Fitting a nanobody to a bacterial Rieske domain

A surface that mixes acidic side chains, exposed backbone and greasy patches poses an awkward chemical problem. A binder has to displace water from all of them, and while hydrophobic groups give it up readily, polar groups usually need a new partner in return. The target here, a bacterial Rieske domain-containing protein, presented such a surface to a nanobody. All structures and outcomes below were computed, with predictions standing in for laboratory measurements.

The target sequence was: MAEFHKAAKTTDLEPGAIICVDVAGTRVALYNLDGEFYATSPSCTHIEADLSDGYIEDDEVVCPLHFASFNIKTGETTGPPADEDLTTYPVRVHGDDIEVEI

The starting nanobody was: ELQLVESGGGLVQAGGSLTVSCAASGFAVSYLGMGWSRQAPGKERELVAMILRDGIINYADTVEGRFTISRDNAKNTLYLQMNSLKPEDTAMYYCVAVLIDESGSVKYALTYWGQGTQVTVSG

A model of the two together, with the target as the first chain:
């Protein structure tokens, strides 16, 4: 049964930042888009590169290895070279904690 | 705070060459993933070249073989040498940097952008 787990503090993740953390045994990438938090699987699905080495452009994360990009809110690839979406996870803020449902 | 200032843009004829520069201050470029993204009028930004902290270099297919990214740690500056320029290379060229911090199993990345330098290829 999926449960919300503490992933990070709100103060750990400023706008425009990506943090990759271990949440209950699962690696998760967290994003701060203009004060709103999102979570996805951390690997570029094209070649399994770490998305926390990439950068945020608008609502997308750009993988640095083959320049694949994904919509952070939906996990959807925005075109080639990526051909498989990211997993997304529900996120909530509880006090100072960013929690992720896994 | 990391600041990025691009320079070196200008007007160049098709087939020509141009080098653009990105001067960084506030952090040593050796701690950064850095790259160049461009935006042509009416188009979305396109990452064209990236150099990772470990020195691995990647290029977009559209520029590979024509563009060379490099960085000079002593001058704290990133470069993009552009050869065999085409009209479709016309764009605002932005320096992008990713500040990466790792501790144990936690990896943090924060993106910084410069203001851009215009490259116009005529002919």
């Amino acid at each position: 049964m999926a449960e919300f787990h503490k992933a990070a503090k709100t103060t750990d993740l400023e706008p425009g930042a990506i943090i990759c953390v271990d949440v209950a045994g699962t690696r998760v990438a967290l994003y701060n888009l203009d004060g709103e938090f999102y979570a996805t699987s951390p690997s570029c699905t094209h070649i399994e590169a770490d998305l926390s080495d990439g950068y945020i452009e608008d609502d997308e994360v750009v993988c640095p290895l083959h320049f694949a990009s994904f919509n952070i809110k939906t996990g959807e690839t925005t075109g080639p070279p990526a051909d498989e979406d990211l997993t997304t996870y529900p996120v909530r803020v509880h006090g100072d904690d960013i929690e992720v449902e896994i | 705070e990391l600041q990025l200032v691009e320079s070196g843009g200008g007007l160049v004829q098709a087939g020509g060459s141009l080098t653009v520069s990105c001067a960084a201050s506030g952090f040593a470029v050796s701690y950064l993933g850095m790259g160049w993204s461009r935006q042509a009028p009416g188009k979305e930004r396109e990452l064209v070249a990236m150099i990772l902290r470990d020195g691995i270099i990647n290029y977009a297919d559209t520029v590979e073989g024509r563009f060379t990214i490099s960085r000079d740690n002593a001058k704290n500056t990133l470069y993009l040498q552009m050869n065999s320029l085409k009209p479709e290379d016309t764009a605002m060229y932005y320096c992008v940097a990713v500040l990466i911090d790792e501790s144990g199993s936690v990896k943090y990345a924060l993106t910084y952008w410069g203001q851009g330098t215009q490259v116009t290829v005529s002919g």

Residues are numbered sequentially along each chain, not by an antibody scheme. In the starting model, the nanobody's CDR3 loop paired backbone to backbone with a target strand at Ile18 and Cys20, while CDR2 and nearby framework residues covered the target's Tyr55, Glu57, Pro64, Leu65 and Phe67. Each trial made one change to the template, meaning the best design up to that point, and was judged against it.

The first trial, K107L in CDR3, was predicted to bind more weakly. The binder's Lys107 had formed salt bridges with the target's Asp50 and Asp53, rested against Ser52 and made a backbone hydrogen bond with Cys20. Leucine has no charge to offer the aspartates, which probably mattered, although the variant could not be placed reliably enough to read its contacts. Lysine stayed.

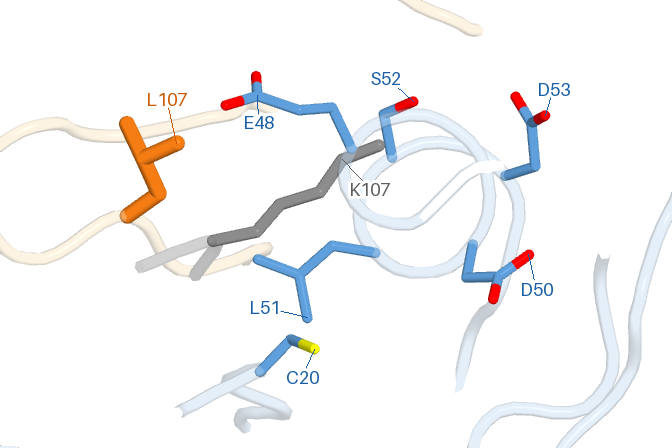
K107L, with the old side chain in gray, the new one in orange and target residues, including Cys20, Asp50, Ser52 and Asp53, in blue. Here and below, any dashes link polar atoms that lie close in one sampled model; a bond that most other predictions lack is treated as absent in the text.

G33N, in CDR1, was predicted to bind more tightly. Glycine had made no consistent contact with the target, whereas asparagine formed a hydrogen bond to the backbone of the target's Asp53. A short amide side chain apparently bridged a gap that glycine could not, and Asn33 became part of the template.

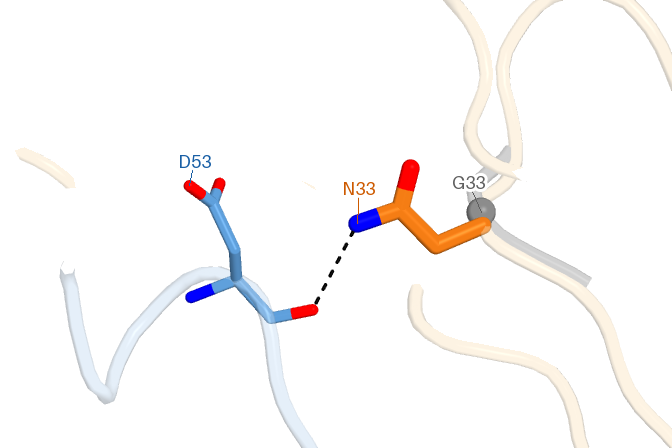
G33N beside the target's Asp53.

With N58S in CDR2, predicted binding tightened. Both side chains lay against the target's Leu65 and Phe67, but the hydrogen bond moved from the backbone of Pro64 to that of Leu65. The smaller serine may have fitted more comfortably against this target loop. Ser58 was carried forward.

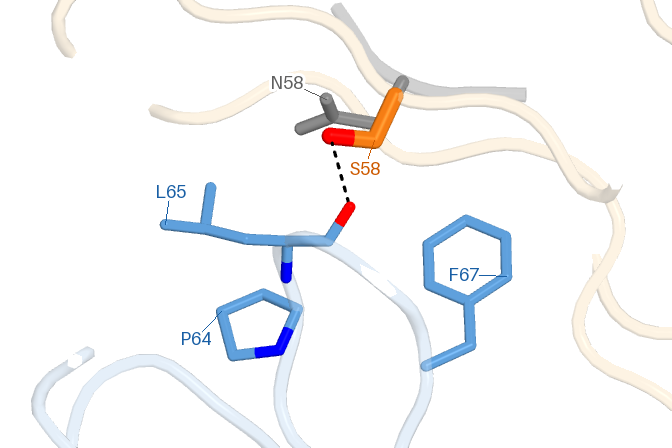
N58S with the target's Pro64, Leu65 and Phe67.

Next door in CDR2, Y59L left predicted binding about the same. Tyrosine and leucine each only grazed the target's Phe67, so there was little to gain or lose locally. A contact between the binder's Ile100 and the target's Asp53 disappeared without evident cost. The template kept Tyr59.

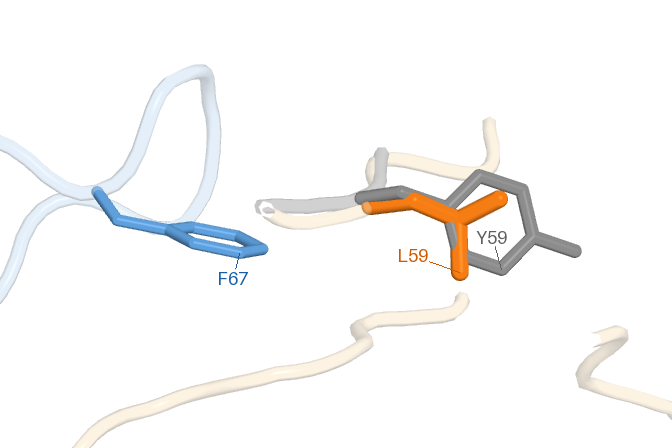
Y59L near the target's Phe67.

The CDR3 change S105D was predicted to bind far more weakly. In the template, Ser105 made a hydrogen bond to the target's Asp22 and, through its backbone, another to Arg27. The variant had no dependable modelled position, but repulsion is a plausible explanation, since a negative charge had replaced a hydroxyl right beside an acidic side chain. Serine was retained.

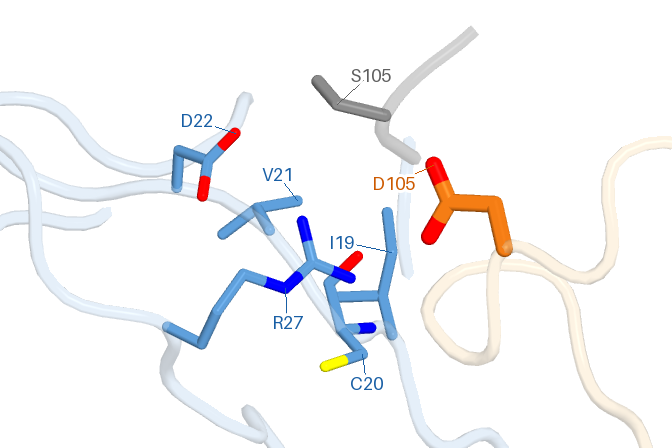
S105D, with the variant laid onto the template's pose, near the target's Ile19, Cys20, Val21, Asp22 and Arg27.

Y59F made no appreciable difference to predicted binding. Phenylalanine brushed the target's Phe67 as lightly as tyrosine had. Together with the leucine variant, this suggested that the interface depended on neither the hydroxyl nor the ring at this CDR2 position, and the template was left alone.

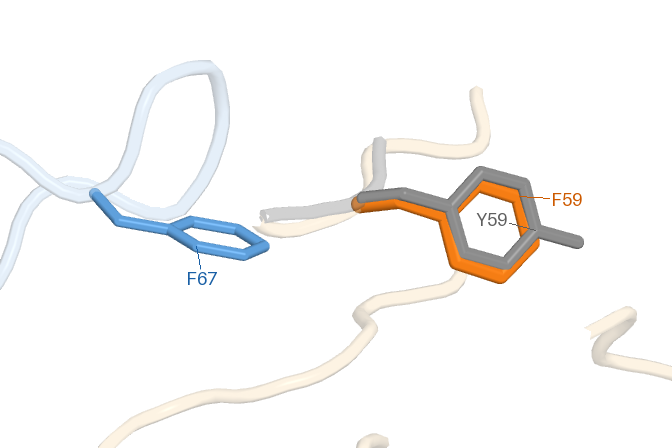
Y59F near the target's Phe67.

A109S, in CDR3, gave a design predicted to bind more tightly. Alanine had touched the target's Ser52 while its backbone paired with Ile18. Serine preserved that pairing and added a hydrogen bond to the backbone of Ser52. The hydroxyl seems to have supplied a polar partner with very little extra bulk, and Ser109 joined the template.

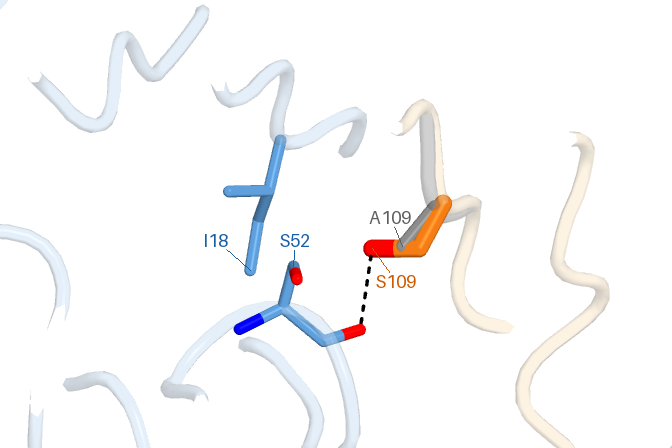
A109S with the target's Ile18 and Ser52.

For Y108W, also in CDR3, the prediction was much weaker binding. The binder's Tyr108 had nestled against the target's Leu13, Ala17 and Ile19 and made a hydrogen bond to Glu14. Tryptophan kept only the Ile19 contact. Its larger, differently shaped ring system probably could not settle in the same place, so being aromatic was not enough. The change was dropped.

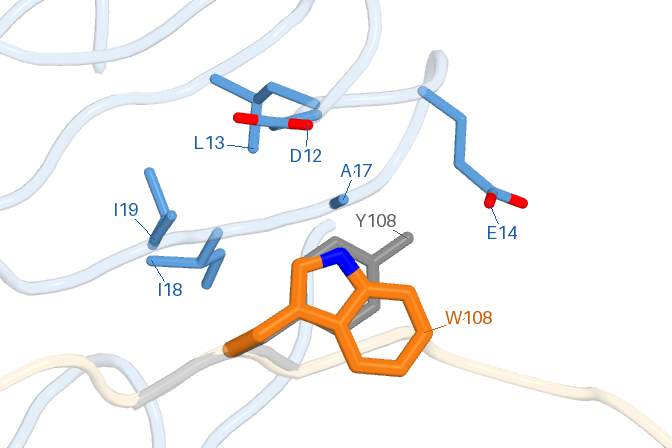
Y108W among target residues including Leu13, Glu14, Ala17 and Ile19.

K107H was predicted to bind far more weakly. Histidine kept the backbone pairing with the target's Cys20 and formed hydrogen bonds to Ser52 and Asp53, and the binder's Ser109 gained one to the backbone of the target's Ile18. The salt bridges to Asp50 and Asp53 were gone, however. Histidine is shorter than lysine and mostly uncharged at neutral pH, and the new hydrogen bonds apparently could not replace the charge pairing. Lys107 remained.

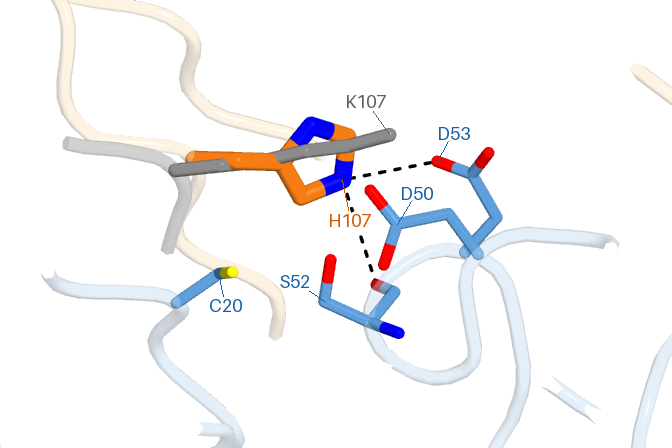
K107H with the target's Cys20, Asp50, Ser52 and Asp53.

After V106A in CDR3, predicted binding was essentially unchanged. Valine had leaned on the target's Ile19 and Val21, while alanine only skimmed that stretch of strand. This hydrophobic contact seemed to contribute little, a reminder that a contact visible in a model need not be an important one. The template kept valine.

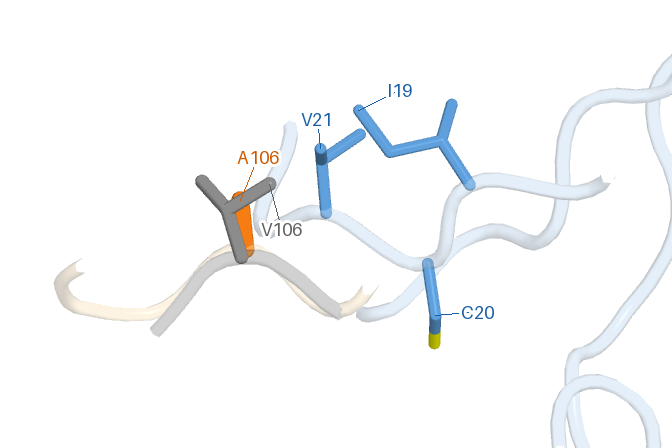
V106A alongside the target's Ile19, Cys20 and Val21.

The CDR2 variant L52M was expected to bind about as well as the template. Leucine had touched the target's Pro64, and the longer methionine reached Asp53 and Leu65 as well. The wider contact brought no clear benefit, perhaps because holding a flexible side chain still has its own cost. Leu52 stayed.

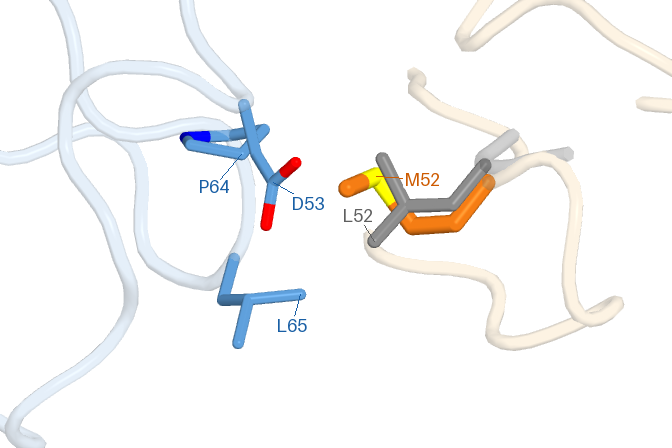
L52M with the target's Asp53, Pro64 and Leu65.

V98I, in CDR3, had little effect on predicted binding. Valine had sat against the target's Gly54 and Tyr55, whereas isoleucine touched only Tyr55. The binder's Val96 also lost contact with that tyrosine, and its Thr111 lost a hydrogen bond to the backbone of the target's Ile56. The extra carbon seemed to be absorbed by small rearrangements, and the change was not adopted.

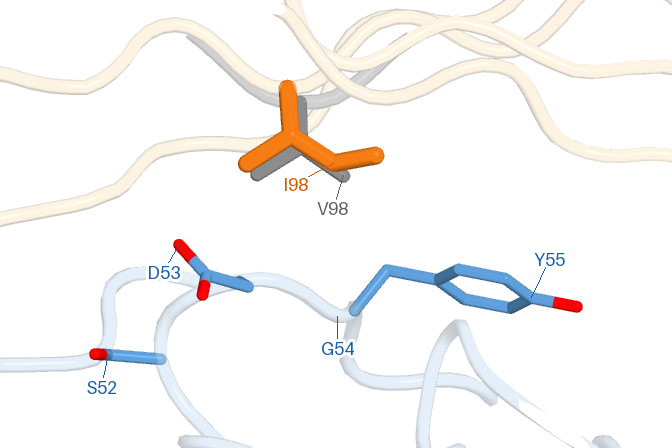
V98I beside the target's Ser52, Asp53, Gly54 and Tyr55.

Y108R weakened predicted binding. Arginine formed a salt bridge with the target's Glu14 and a hydrogen bond to the backbone of Asp12, but gave up tyrosine's packing against Leu13, Ala17 and Ile19. Elsewhere, the binder's Lys107 gained packing against the target's Asp50, and its Thr111 lost the hydrogen bond to Ile56. As with tryptophan, losing the snug fit of the tyrosine ring was the likely cost, perhaps partly repaid here by the polar contacts. Tyr108 was kept.

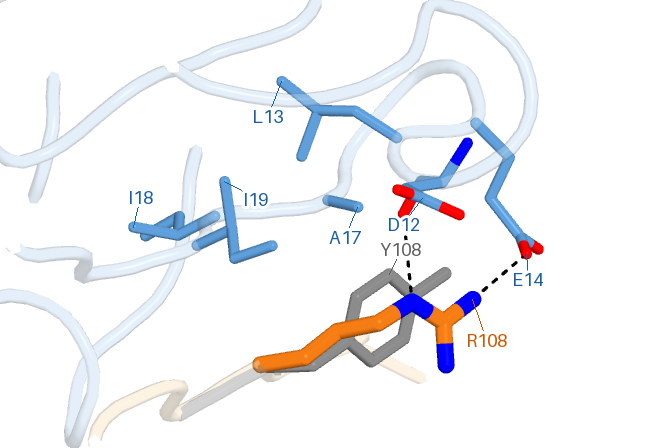
Y108R among target residues including Asp12, Leu13, Glu14, Ala17 and Ile19.

With K107S, the nanobody was predicted to bind much more weakly. Serine held the backbone pairing with the target's Cys20 and made a hydrogen bond to Ser52, but it had neither the reach nor the charge to pair with Asp50 and Asp53. Polarity alone again appeared insufficient, and the template kept its lysine.

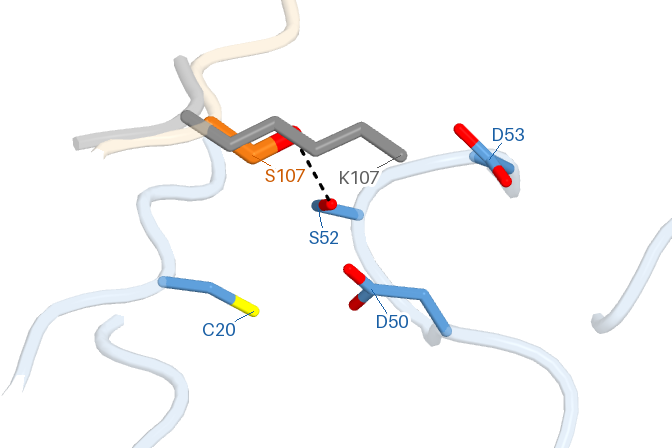
K107S with the target's Cys20, Asp50, Ser52 and Asp53.

V98H led to far weaker predicted binding. Histidine still lay against the target's Gly54 and Tyr55 and even added a hydrogen bond to the Gly54 backbone. The binder's Val96 lost its contact with Tyr55 and its Thr111 the bond to Ile56, but isoleucine had caused those same losses harmlessly, so the contacts did not explain the result. A bulky, polar ring may simply have been costly to bury there. Val98 remained.

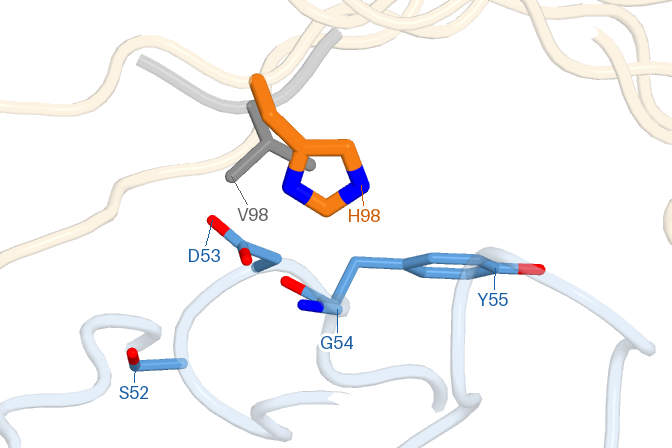
V98H beside the target's Ser52, Asp53, Gly54 and Tyr55.

K107L, now made on a template carrying G33N/N58S/A109S, was predicted to bind far more weakly. This time the contacts could be read: leucine kept the backbone bond to the target's Cys20 and the packing against Ser52, but lacked the salt bridges to Asp50 and Asp53. That strengthened the inference that charge was what mattered at this position, and the change was set aside.

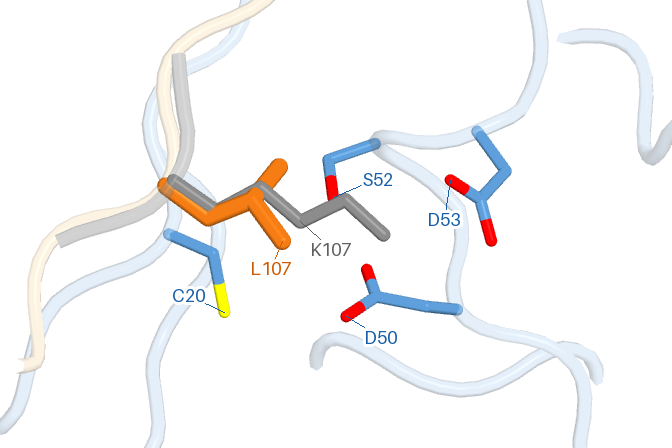
K107L on the later template, with the target's Cys20, Asp50, Ser52 and Asp53.

T111V, in CDR3, was predicted to bind more tightly. Threonine had rested on the target's Tyr55 and made a hydrogen bond to the backbone of Ile56. Valine, nearly the same shape but with a methyl in place of the hydroxyl, kept only the Tyr55 contact. A nonpolar surface beside the ring may have been worth more than a hydrogen bond that had already proved easy to lose. Val111 entered the template.

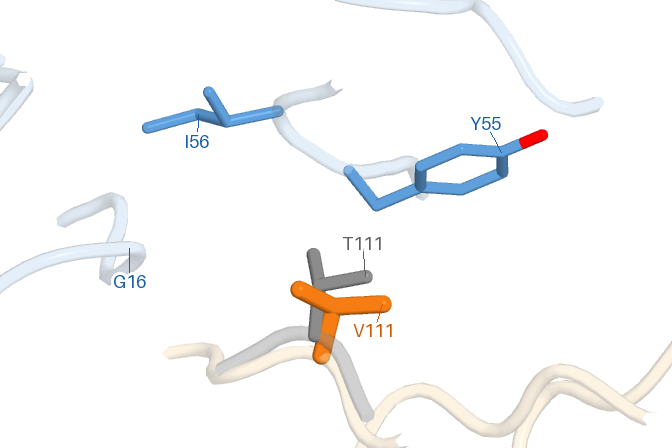
T111V with the target's Gly16, Tyr55 and Ile56.

V98I, repeated with Val111 in place, left predicted binding about level. Isoleucine now touched both Gly54 and Tyr55 of the target, as valine did, while the binder's Val96 again lost contact with Tyr55. The larger side chain seemed to be tolerated without adding anything, so valine stayed.

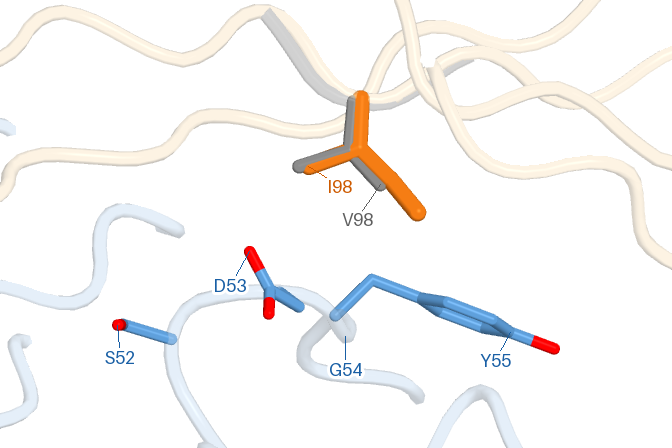
V98I on the later template, beside the target's Ser52, Asp53, Gly54 and Tyr55.

The best design overall carried G33N/N58S/A109S/T111V. Its interface was modelled with confidence, and it was predicted to bind far more tightly than the starting nanobody.

Its sequence was: ELQLVESGGGLVQAGGSLTVSCAASGFAVSYLNMGWSRQAPGKERELVAMILRDGIISYADTVEGRFTISRDNAKNTLYLQMNSLKPEDTAMYYCVAVLIDESGSVKYSLVYWGQGTQVTVSG

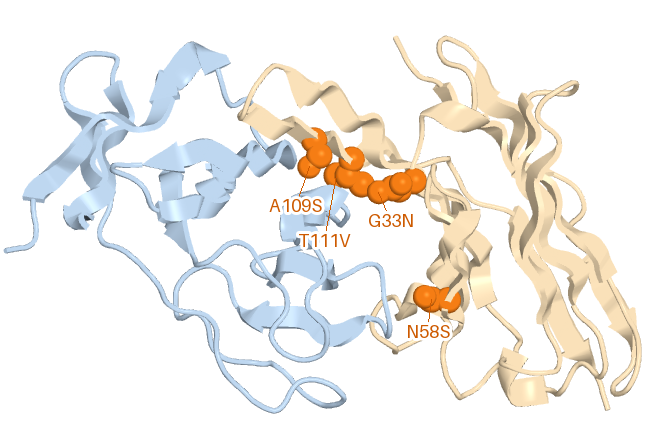
The whole final complex, with the target in pale blue, the binder in pale orange and the side chains changed by G33N/N58S/A109S/T111V as orange spheres.

For this target, the predictions favored a CDR3 that paired with the target's strand at Ile18 and Cys20 and presented well-matched side chains along it. Binder position 107 needed a long, positively charged side chain facing the target's Asp50 and Asp53, and no replacement tried matched lysine. Position 108 preferred tyrosine, which combined packing against the target's Leu13 and Ala17 with a hydrogen bond to Glu14. At 105, a neutral serine suited the target's Asp22.

Around that core, the predictions favored small polar side chains near the target's backbone: asparagine at binder position 33 and serine at 109 and 58, although the hydrogen bond from Ser58 was absent from the final model. Against the target's Tyr55 they favored compact hydrophobic residues, with valine at 111 and valine or isoleucine at 98. Binder positions 52, 59 and 106 were indifferent to the changes tried. The things to avoid were removing the charge at 107, putting an acid at 105, exchanging the tyrosine at 108 for tryptophan or arginine, and placing a polar ring at 98, even when such a change offered a new hydrogen bond.